# A helical minibinder against a GntR-type domain

The target is an HTH gntR-type domain-containing protein from Mycoplasmatota.

Target sequence: MPDSKLDVFMRIKNHFKSLIEKGAYLEGEPLPSVRNAALDLGVNPNTVQKAYQALESDGLIEILPKKGAYVKAYETSDQHLIDALKHILDELKQKREIDEIIKLIKNYLGGNPL

Starting binder: EEEEERRKIRREFLEFIAEYLAIILIIIRENRKGVDNEEEKRKFKRIEKELRKFLREFLTEEFIAEFQ

Here is the predicted structure of the unmutated complex.
């Protein structure tokens, strides 16, 4: 149970950072208004505002007066994709030979040059 | 202490689900780029939109559950 504003602030920041990194919000898309985000998450609007300001300081969003917070161009972090792929591959390796797994991946991706 | 461990395992599993959804979104967006047929392009756009909405809702529910 979070007992401090700092803990709640970090959770809100990380929540929206995760959404942006996972592609739930695309470049040029608005995040929810501070008020709507606060309602949706059940948290204080002032804390959401501070979290958005931190996201802007990190370069993930741009806050435009009267218009709101917009997702900026960013390089998609490959780390979460790599981590997910590793987990999937670990599961598959328990059930299939490595050569079979490679064939499945090539087939799904439409056959890059052989 | 058993309860805290179960909560940690649940959170890690749900984050893993969120990672899978993110990968699916990327694949759908890349496949949409190669589509010339307008009807098929519209289908990919609709699927992408629904998956992005689901991902937003999924992570919002996790935030609320962890906050409690």
């Amino acid at each position: 149970m979070p007992d401090s504003k700092l803990d709640v602030f970090m959770r809100i920041k990380n929540h929206f950072k995760s959404l942006i990194e996972k592609g739930a919000y695309l470049e040029g898309e608005p995040l929810p208004s501070v008020r709507n985000a606060a309602l949706d998450l059940g948290v204080n609007p002032n804390t959401v505002q501070k979290a958005y300001q931190a996201l802007e300081s990190d370069g993930l969003i741009e806050i435009l007066p009267k218009k709101g917070a917009y997702v900026k161009a960013y390089e998609t972090s490959d780390q979460h994709l790599i981590d997910a792929l590793k987990h999937i591959l670990d599961e598959l390796k328990q059930k299939r030979e490595i050569d079979e797994i490679i064939k499945l991946i090539k087939n799904y991706l439409g056959g890059n040059p052989l | 202490e058993e309860e805290e461990e179960r909560r940690k395992i649940r959170r890690e599993f749900l984050e893993f689900i969120a990672e899978y959804l993110a990968i699916i979104l990327i694949i759908i967006r890349e496949n949409r780029k190669g589509v010339d047929n307008e009807e098929e392009k519209r289908k990919f756009k609709r699927i992408e939109k629904e998956l992005r909405k689901f991902l937003r809702e999924f992570l919002t529910e996790e935030f609320i559950a962890e906050f409690q």

Every structure and outcome described here is a computed prediction, and none has been tested by experiment.

## The helix faces along the target's Lys22 and Ala24

Consider Ala22→Trp + Leu25→Trp + Arg52→Tyr + Ile64→Asn. The binder's Ala22 rests on target Lys22, Leu25 grazes Lys22 and Gly23, and Ile64 meets Leu41. Its Arg52 lies against target Ala24 and Leu26 and forms a salt bridge with Glu29. The combination is predicted to worsen binding relative to the starting design, the current lead. No reliable pose emerges, and crowding by the tryptophans is only one possible cause.

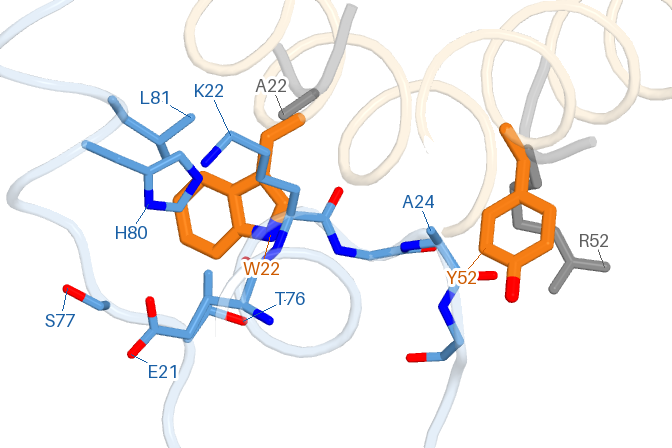
Arg52→Tyr and Ala22→Trp overlaid on the earlier pose near target Lys22, Ala24 and Leu81, with old side chains gray, new ones orange and target residues blue. In every panel, a dashed line is a polar contact in that particular model; some don't hold up in repeat predictions, and the text doesn't count them.

Phe63→Asn replaces a second-helix ring that nestles among target Arg11, Ile12, His15, Leu41 and Val43, while its backbone hydrogen-bonds to Arg11. After this change, the binder is predicted to hold on more loosely than the current lead. Its placement becomes uncertain, probably because a small polar amide cannot fill this largely nonpolar pocket.

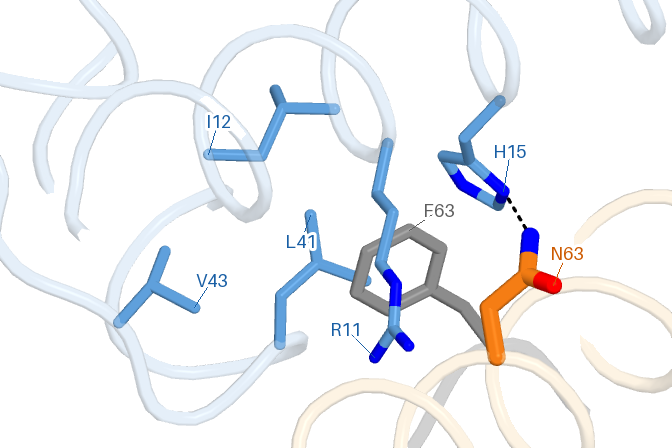
Phe63→Asn among target Arg11, Ile12, His15, Leu41 and Val43.

Arg52→Phe + Arg56→Val removes two second-helix arginines. Arg52 reaches target Ala24, Leu26 and Glu29, while Arg56 lies on Leu19 and Tyr25 and hydrogen-bonds to the Ala24 backbone. Versus the current lead, this variant is predicted to be the weaker binder. It has no dependable pose, perhaps because neither new side chain can donate hydrogen bonds to the target loop.

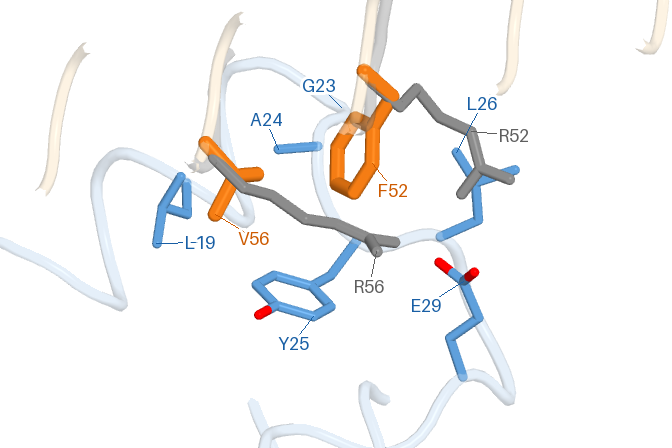
Arg52→Phe and Arg56→Val overlaid on the earlier pose near target Leu19, Ala24, Tyr25 and Glu29.

Glu19→Leu + Ile23→Trp + Arg29→Leu alters the first helix, where Glu19 pairs with target Lys22, Ile23 sits on Ala84 and Arg29 brushes Leu26. The set is expected to weaken binding. With no trustworthy arrangement to inspect, the lost charge pair and the bulky indole are both suspects.

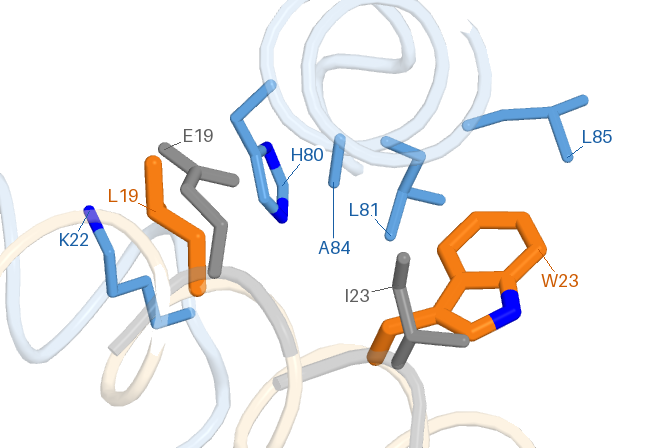
Glu19→Leu and Ile23→Trp overlaid on the earlier pose near target Lys22, Leu81 and Ala84.

Arg52→Gly deletes the side chain that spans target Ala24, Leu26 and Glu29. Carrying it, the binder is predicted to attach less firmly. No clear pose results. This single change suggests that Arg52 matters, although glycine may loosen the helix as well as remove contacts.

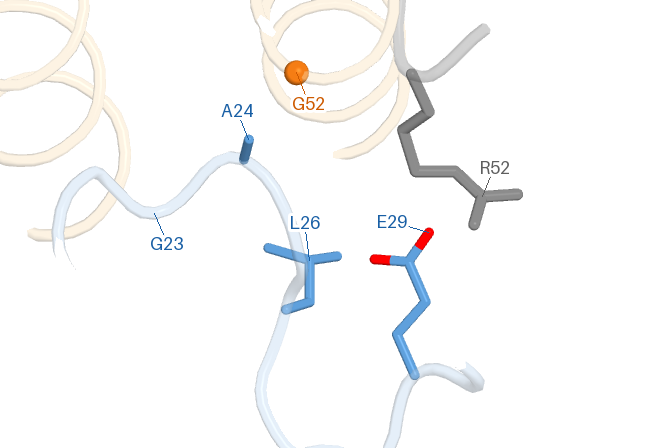
Arg52→Gly beside target Gly23, Ala24, Leu26 and Glu29.

## The rim and the flanking contacts

Consider Glu48→Pro, at a second-helix position that only skims target Leu26. It is predicted to worsen binding. The complex is poorly defined, and since proline lacks a backbone amide hydrogen, a disturbed helix is a likelier cause than the loss of so light a contact.

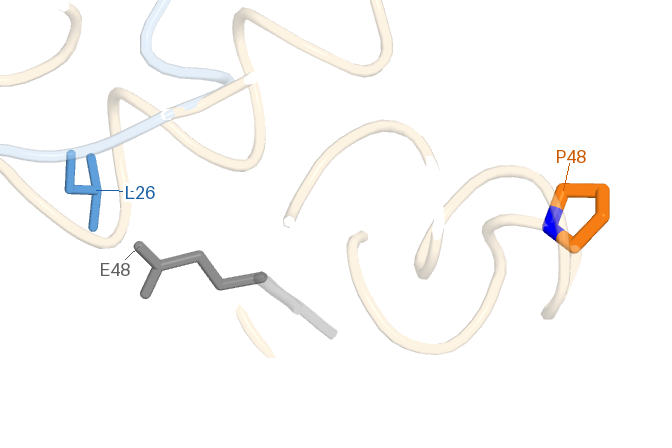
Glu48→Pro overlaid on the earlier pose near target Leu26.

Glu15→Leu changes a first-helix residue with no lasting target contact. After it, the binder is predicted to hold on about as tightly as the current lead, which stays. The variant's pose is uncertain, so there is no evidence that leucine finds a partner.

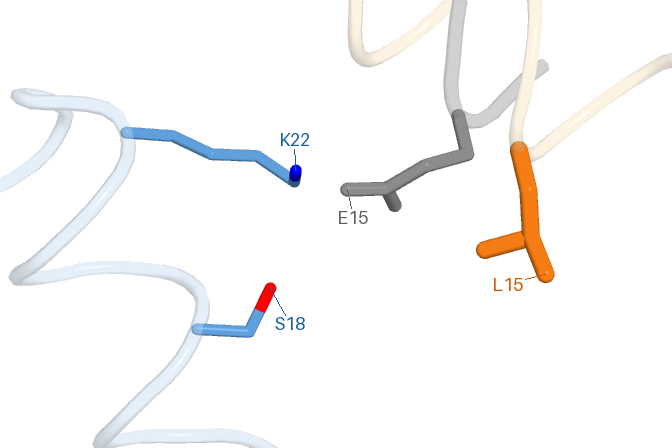
Glu15→Leu near target Ser18 and Lys22.

Phe16→Gln + Glu19→Tyr + Ile27→Tyr + Phe63→Met involves both helices. Phe16 grazes target His87 and Ile88, Glu19 pairs with Lys22, Ile27 touches Tyr108, and Phe63 occupies the pocket by Ile12. Versus the current lead, the variant is predicted to bind more weakly. It finds no convincing placement. Flexible methionine may be a poor substitute for the ring, but any of the changes could contribute.

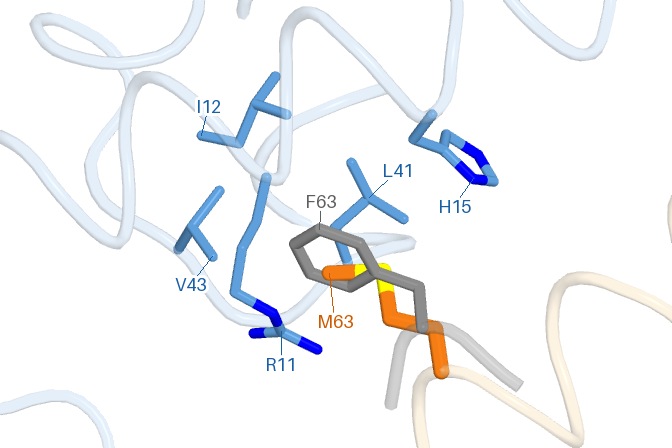
Phe63→Met overlaid on the earlier pose among target Arg11, Ile12, His15, Leu41 and Val43.

Glu19→Asp + Leu59→Ala shortens two side chains: Glu19, which packs and pairs with target Lys22, and Leu59, which rests on target Leu19. The pair is expected to improve binding, and this design becomes the current lead.

Asp19 keeps the salt bridge and Ala59 still touches target Leu19. The pose shifts, and the binder's Ala18, Arg56 and Phe67 lose packing against target Lys22, Leu19 and Pro2, respectively. Smaller side chains may let the helices seat better despite these losses, though neither change is tested alone.

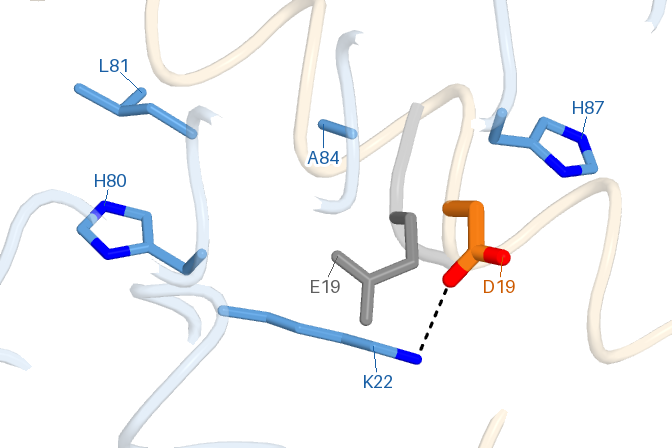
Glu19→Asp near target Lys22, Ala84 and His87.

## The patch around the target's Leu41

Thr60→Ile + Ile64→Leu + Phe67→Met reworks the end of the second helix. In the shifted pose, Thr60 touches target Asp40, Ile64 lightly meets Asp40 and Leu41, and Phe67 lies on Arg11. Carrying these changes, the binder is predicted to attach more firmly, and the design takes over as the current lead.

Ile60 now reaches target Leu41 as well as Asp40, Leu64 settles against Leu41, and Met67 meets Val8. Better coverage of these nonpolar side chains plausibly explains the joint gain.

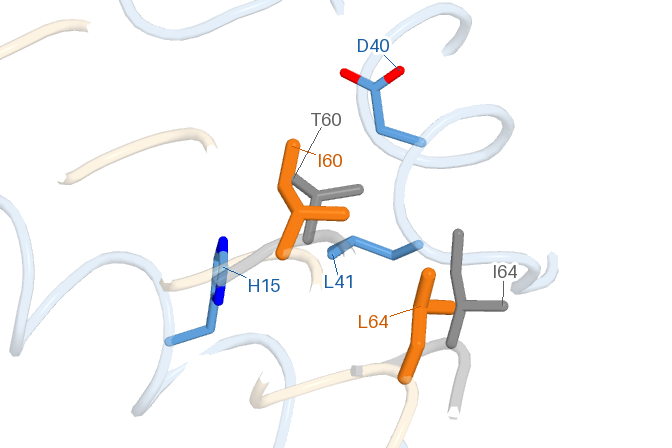
Thr60→Ile and Ile64→Leu beside target His15, Asp40 and Leu41.

## Polar contacts and their neighbors

Consider Asp19→Phe + Glu48→Ile + Arg52→Ile + Glu66→Gln. Asp19, Arg52 and Glu66 form salt bridges with target Lys22, Glu29 and Arg11, respectively. Arg52 also lies on target Ala24 and Leu26, and Glu48 skims Leu26. The set is predicted to worsen binding greatly. No credible pose remains, plausibly because the charge pairs that help align the helices all vanish together.

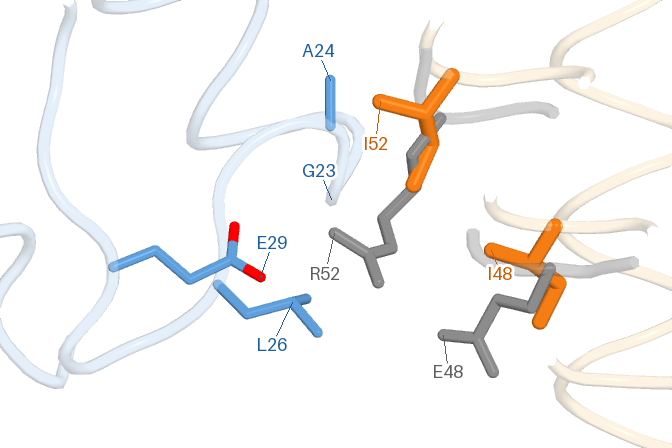
Arg52→Ile and Glu48→Ile overlaid on the earlier pose near target Ala24, Leu26 and Glu29.

Phe16→Val + Arg29→Gln + Phe63→Gln + Glu66→Ser replaces residues that respectively touch target His87, hydrogen-bond to the Gly23 backbone, fill the pocket by Ile12 and pair with Arg11. After these changes, the binder is predicted to hold on far more loosely than the current lead. Its position is unresolved. A polar amide at 63 echoes the earlier asparagine result, although the other changes may share the blame.

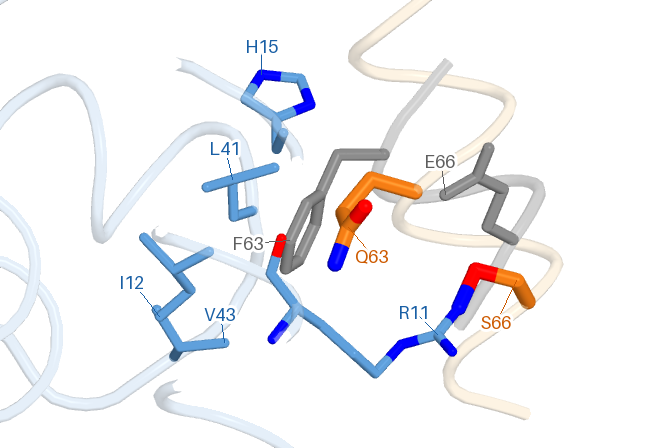
Phe63→Gln and Glu66→Ser near target Arg11, Ile12, His15 and Leu41.

In Glu4→Lys + Arg56→Leu + Gln68→Gly, only Arg56 starts with steady contacts, touching target Tyr25 and hydrogen-bonding to the Ala24 backbone. Versus the current lead, the variant is predicted to be the weaker binder.

Leu56 packs against target Leu19 and Tyr25, while the binder's Arg52 trades its packing on Ala24 for a hydrogen bond to that residue's backbone. Lys4 and Gly68 remain out of contact. The likeliest reading is that nonpolar packing does not make up for Arg56, though that change is not isolated.

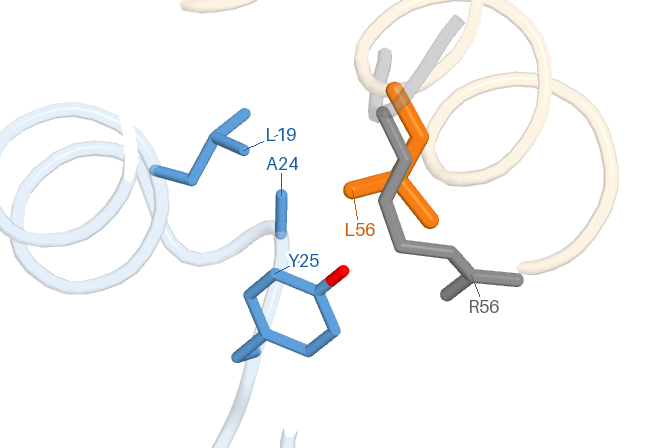
Arg56→Leu beside target Leu19, Ala24 and Tyr25.

## The first helix and the outer surface

Ile26→His + Lys41→Arg changes a first-helix residue resting on target Leu81 and a second-helix residue with no steady contact. It is expected to leave binding much as it is, so the current lead stays. His26 still meets target Leu81 and Arg41 finds no partner, suggesting that position 26 tolerates a more polar side chain.

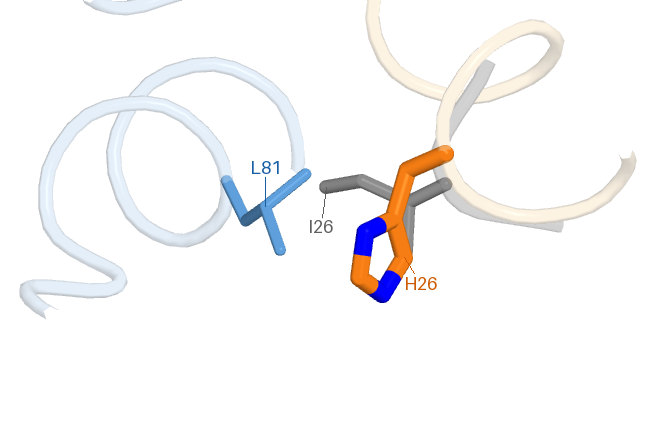
Ile26→His against target Leu81.

Glu38→Pro affects a second-helix position that does not engage the target. Carrying it, the binder is predicted to attach with about equal firmness, and the change is not kept. Elsewhere, Asp19 gains a hydrogen bond to target His87 and Ile26 reaches His80, without evident benefit. Proline may be easier to accommodate here than at 48 because it lies nearer the start of the helix.

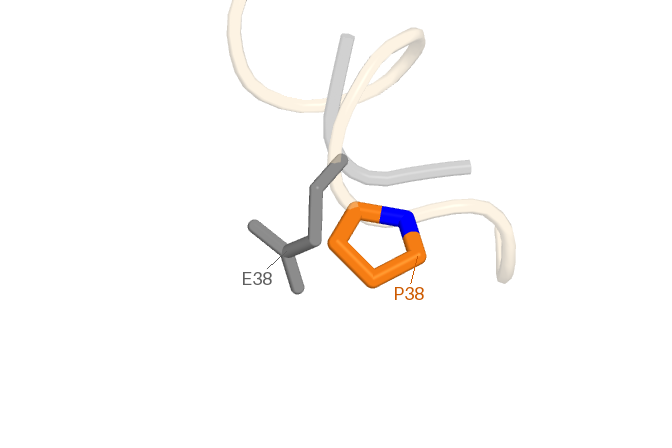
Glu38→Pro, with no target residue close enough to be drawn.

Consider Ala18→Ile, where the first-helix alanine makes only glancing contact with target Lys22. It is predicted to improve binding and gives the new current lead. Ile18 packs against that lysine, while the binder's Asp19 loses its salt bridge to it. Lysine has a hydrocarbon stem beneath its charged tip, and covering that stem may be what pays.

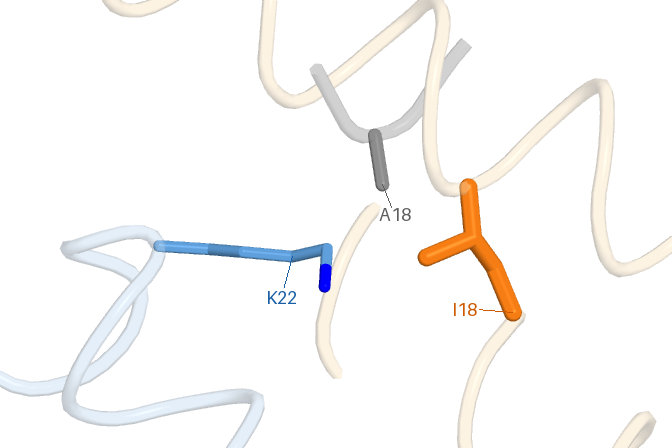
Ala18→Ile beside target Lys22.

Glu3→Lys + Ile9→Ala + Phe13→Leu + Glu62→Lys involves only residues without steady target contacts. After these changes, the binder is predicted to hold on more tightly than the current lead, which it replaces. The new side chains do not engage the target either, so contacts cannot explain the gain. Altered charge or internal packing might contribute.

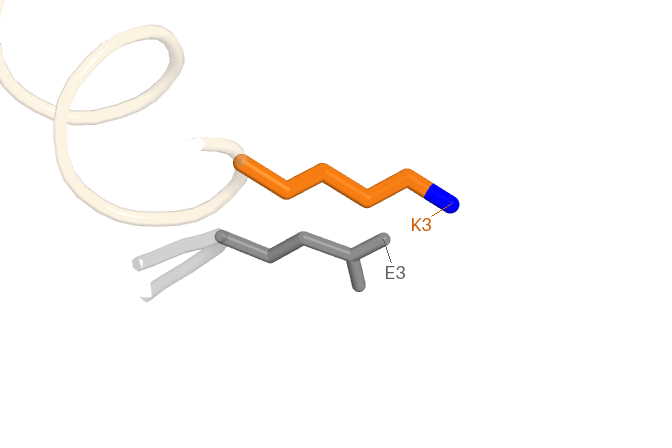
Glu3→Lys, with no target residue near enough to appear.

Tyr20→Gln replaces a first-helix ring that has no regular target contact in this pose. Versus the current lead, the variant is predicted to be about as good a binder, and it is set aside. Gln20 hydrogen-bonds to target His87, which the binder's Ile23 now also touches. An exposed hydrogen bond may add little because water offers similar partners.

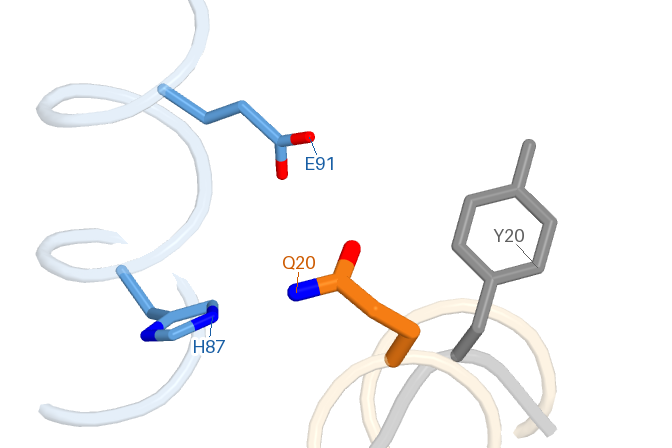
Tyr20→Gln near target His87 and Glu91.

Arg11→Ile changes the binder's own Arg11, a first-helix residue with no persistent target contact. It is expected to improve binding and is carried forward. Ile11 makes no steady contact either, so the interface offers no direct explanation.

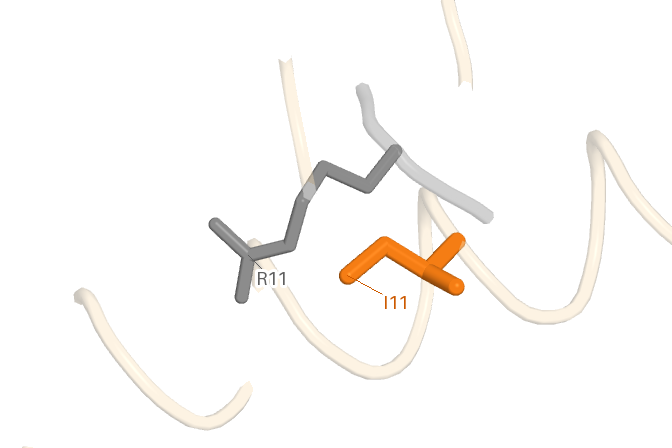
The binder's Arg11→Ile, with no target residue within drawing range.

## What the target asks of a binder

The design carrying Arg11→Ile is the best overall. It has a confidently modelled interface and is predicted to bind far better than the start.

Final binder: EEKEERRKARIELLEFIIDYLAIILIIIRENRKGVDNEEEKRKFKRIEKELRKFLREFAIEKFLAEMQ

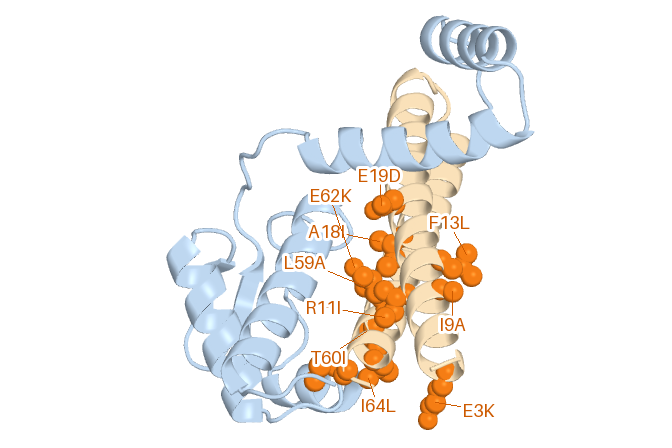
The whole final complex, with the target pale blue, the binder pale orange and side chains that differ from the start as orange spheres.

The predictions favor an aromatic anchor at binder position 63, where phenylalanine sits among target Arg11, Ile12, His15, Leu41 and Val43. Around it they favor nonpolar side chains: Ile60 and Leu64 on target Leu41, Met67 on Val8, and a small Ala59 on Leu19. These arrived in groups, so their individual worth is unknown.

They also favor arginines at binder positions 52 and 56 along the target's Gly23–Leu26 loop. In the final model Arg56 hydrogen-bonds to the target's Ala24 backbone, while Arg52 packs along the loop without its earlier salt bridge, so its reach may matter as well as its charge. Glu66 pairs with target Arg11.

On the first helix, the preferred arrangement surrounds target Lys22 with Ile18, Ala22 and an acidic Asp19, whose salt bridge reappears in the final model. The binder's Ile23 and Ile26 cover target Ala84 and Leu81.

The predictions argue against a polar amide at 63, glycine at 52, proline at 48, and removing several charged contacts at once. Extra contacts with target His87 bring no clear predicted gain, whereas some changes outside the interface do.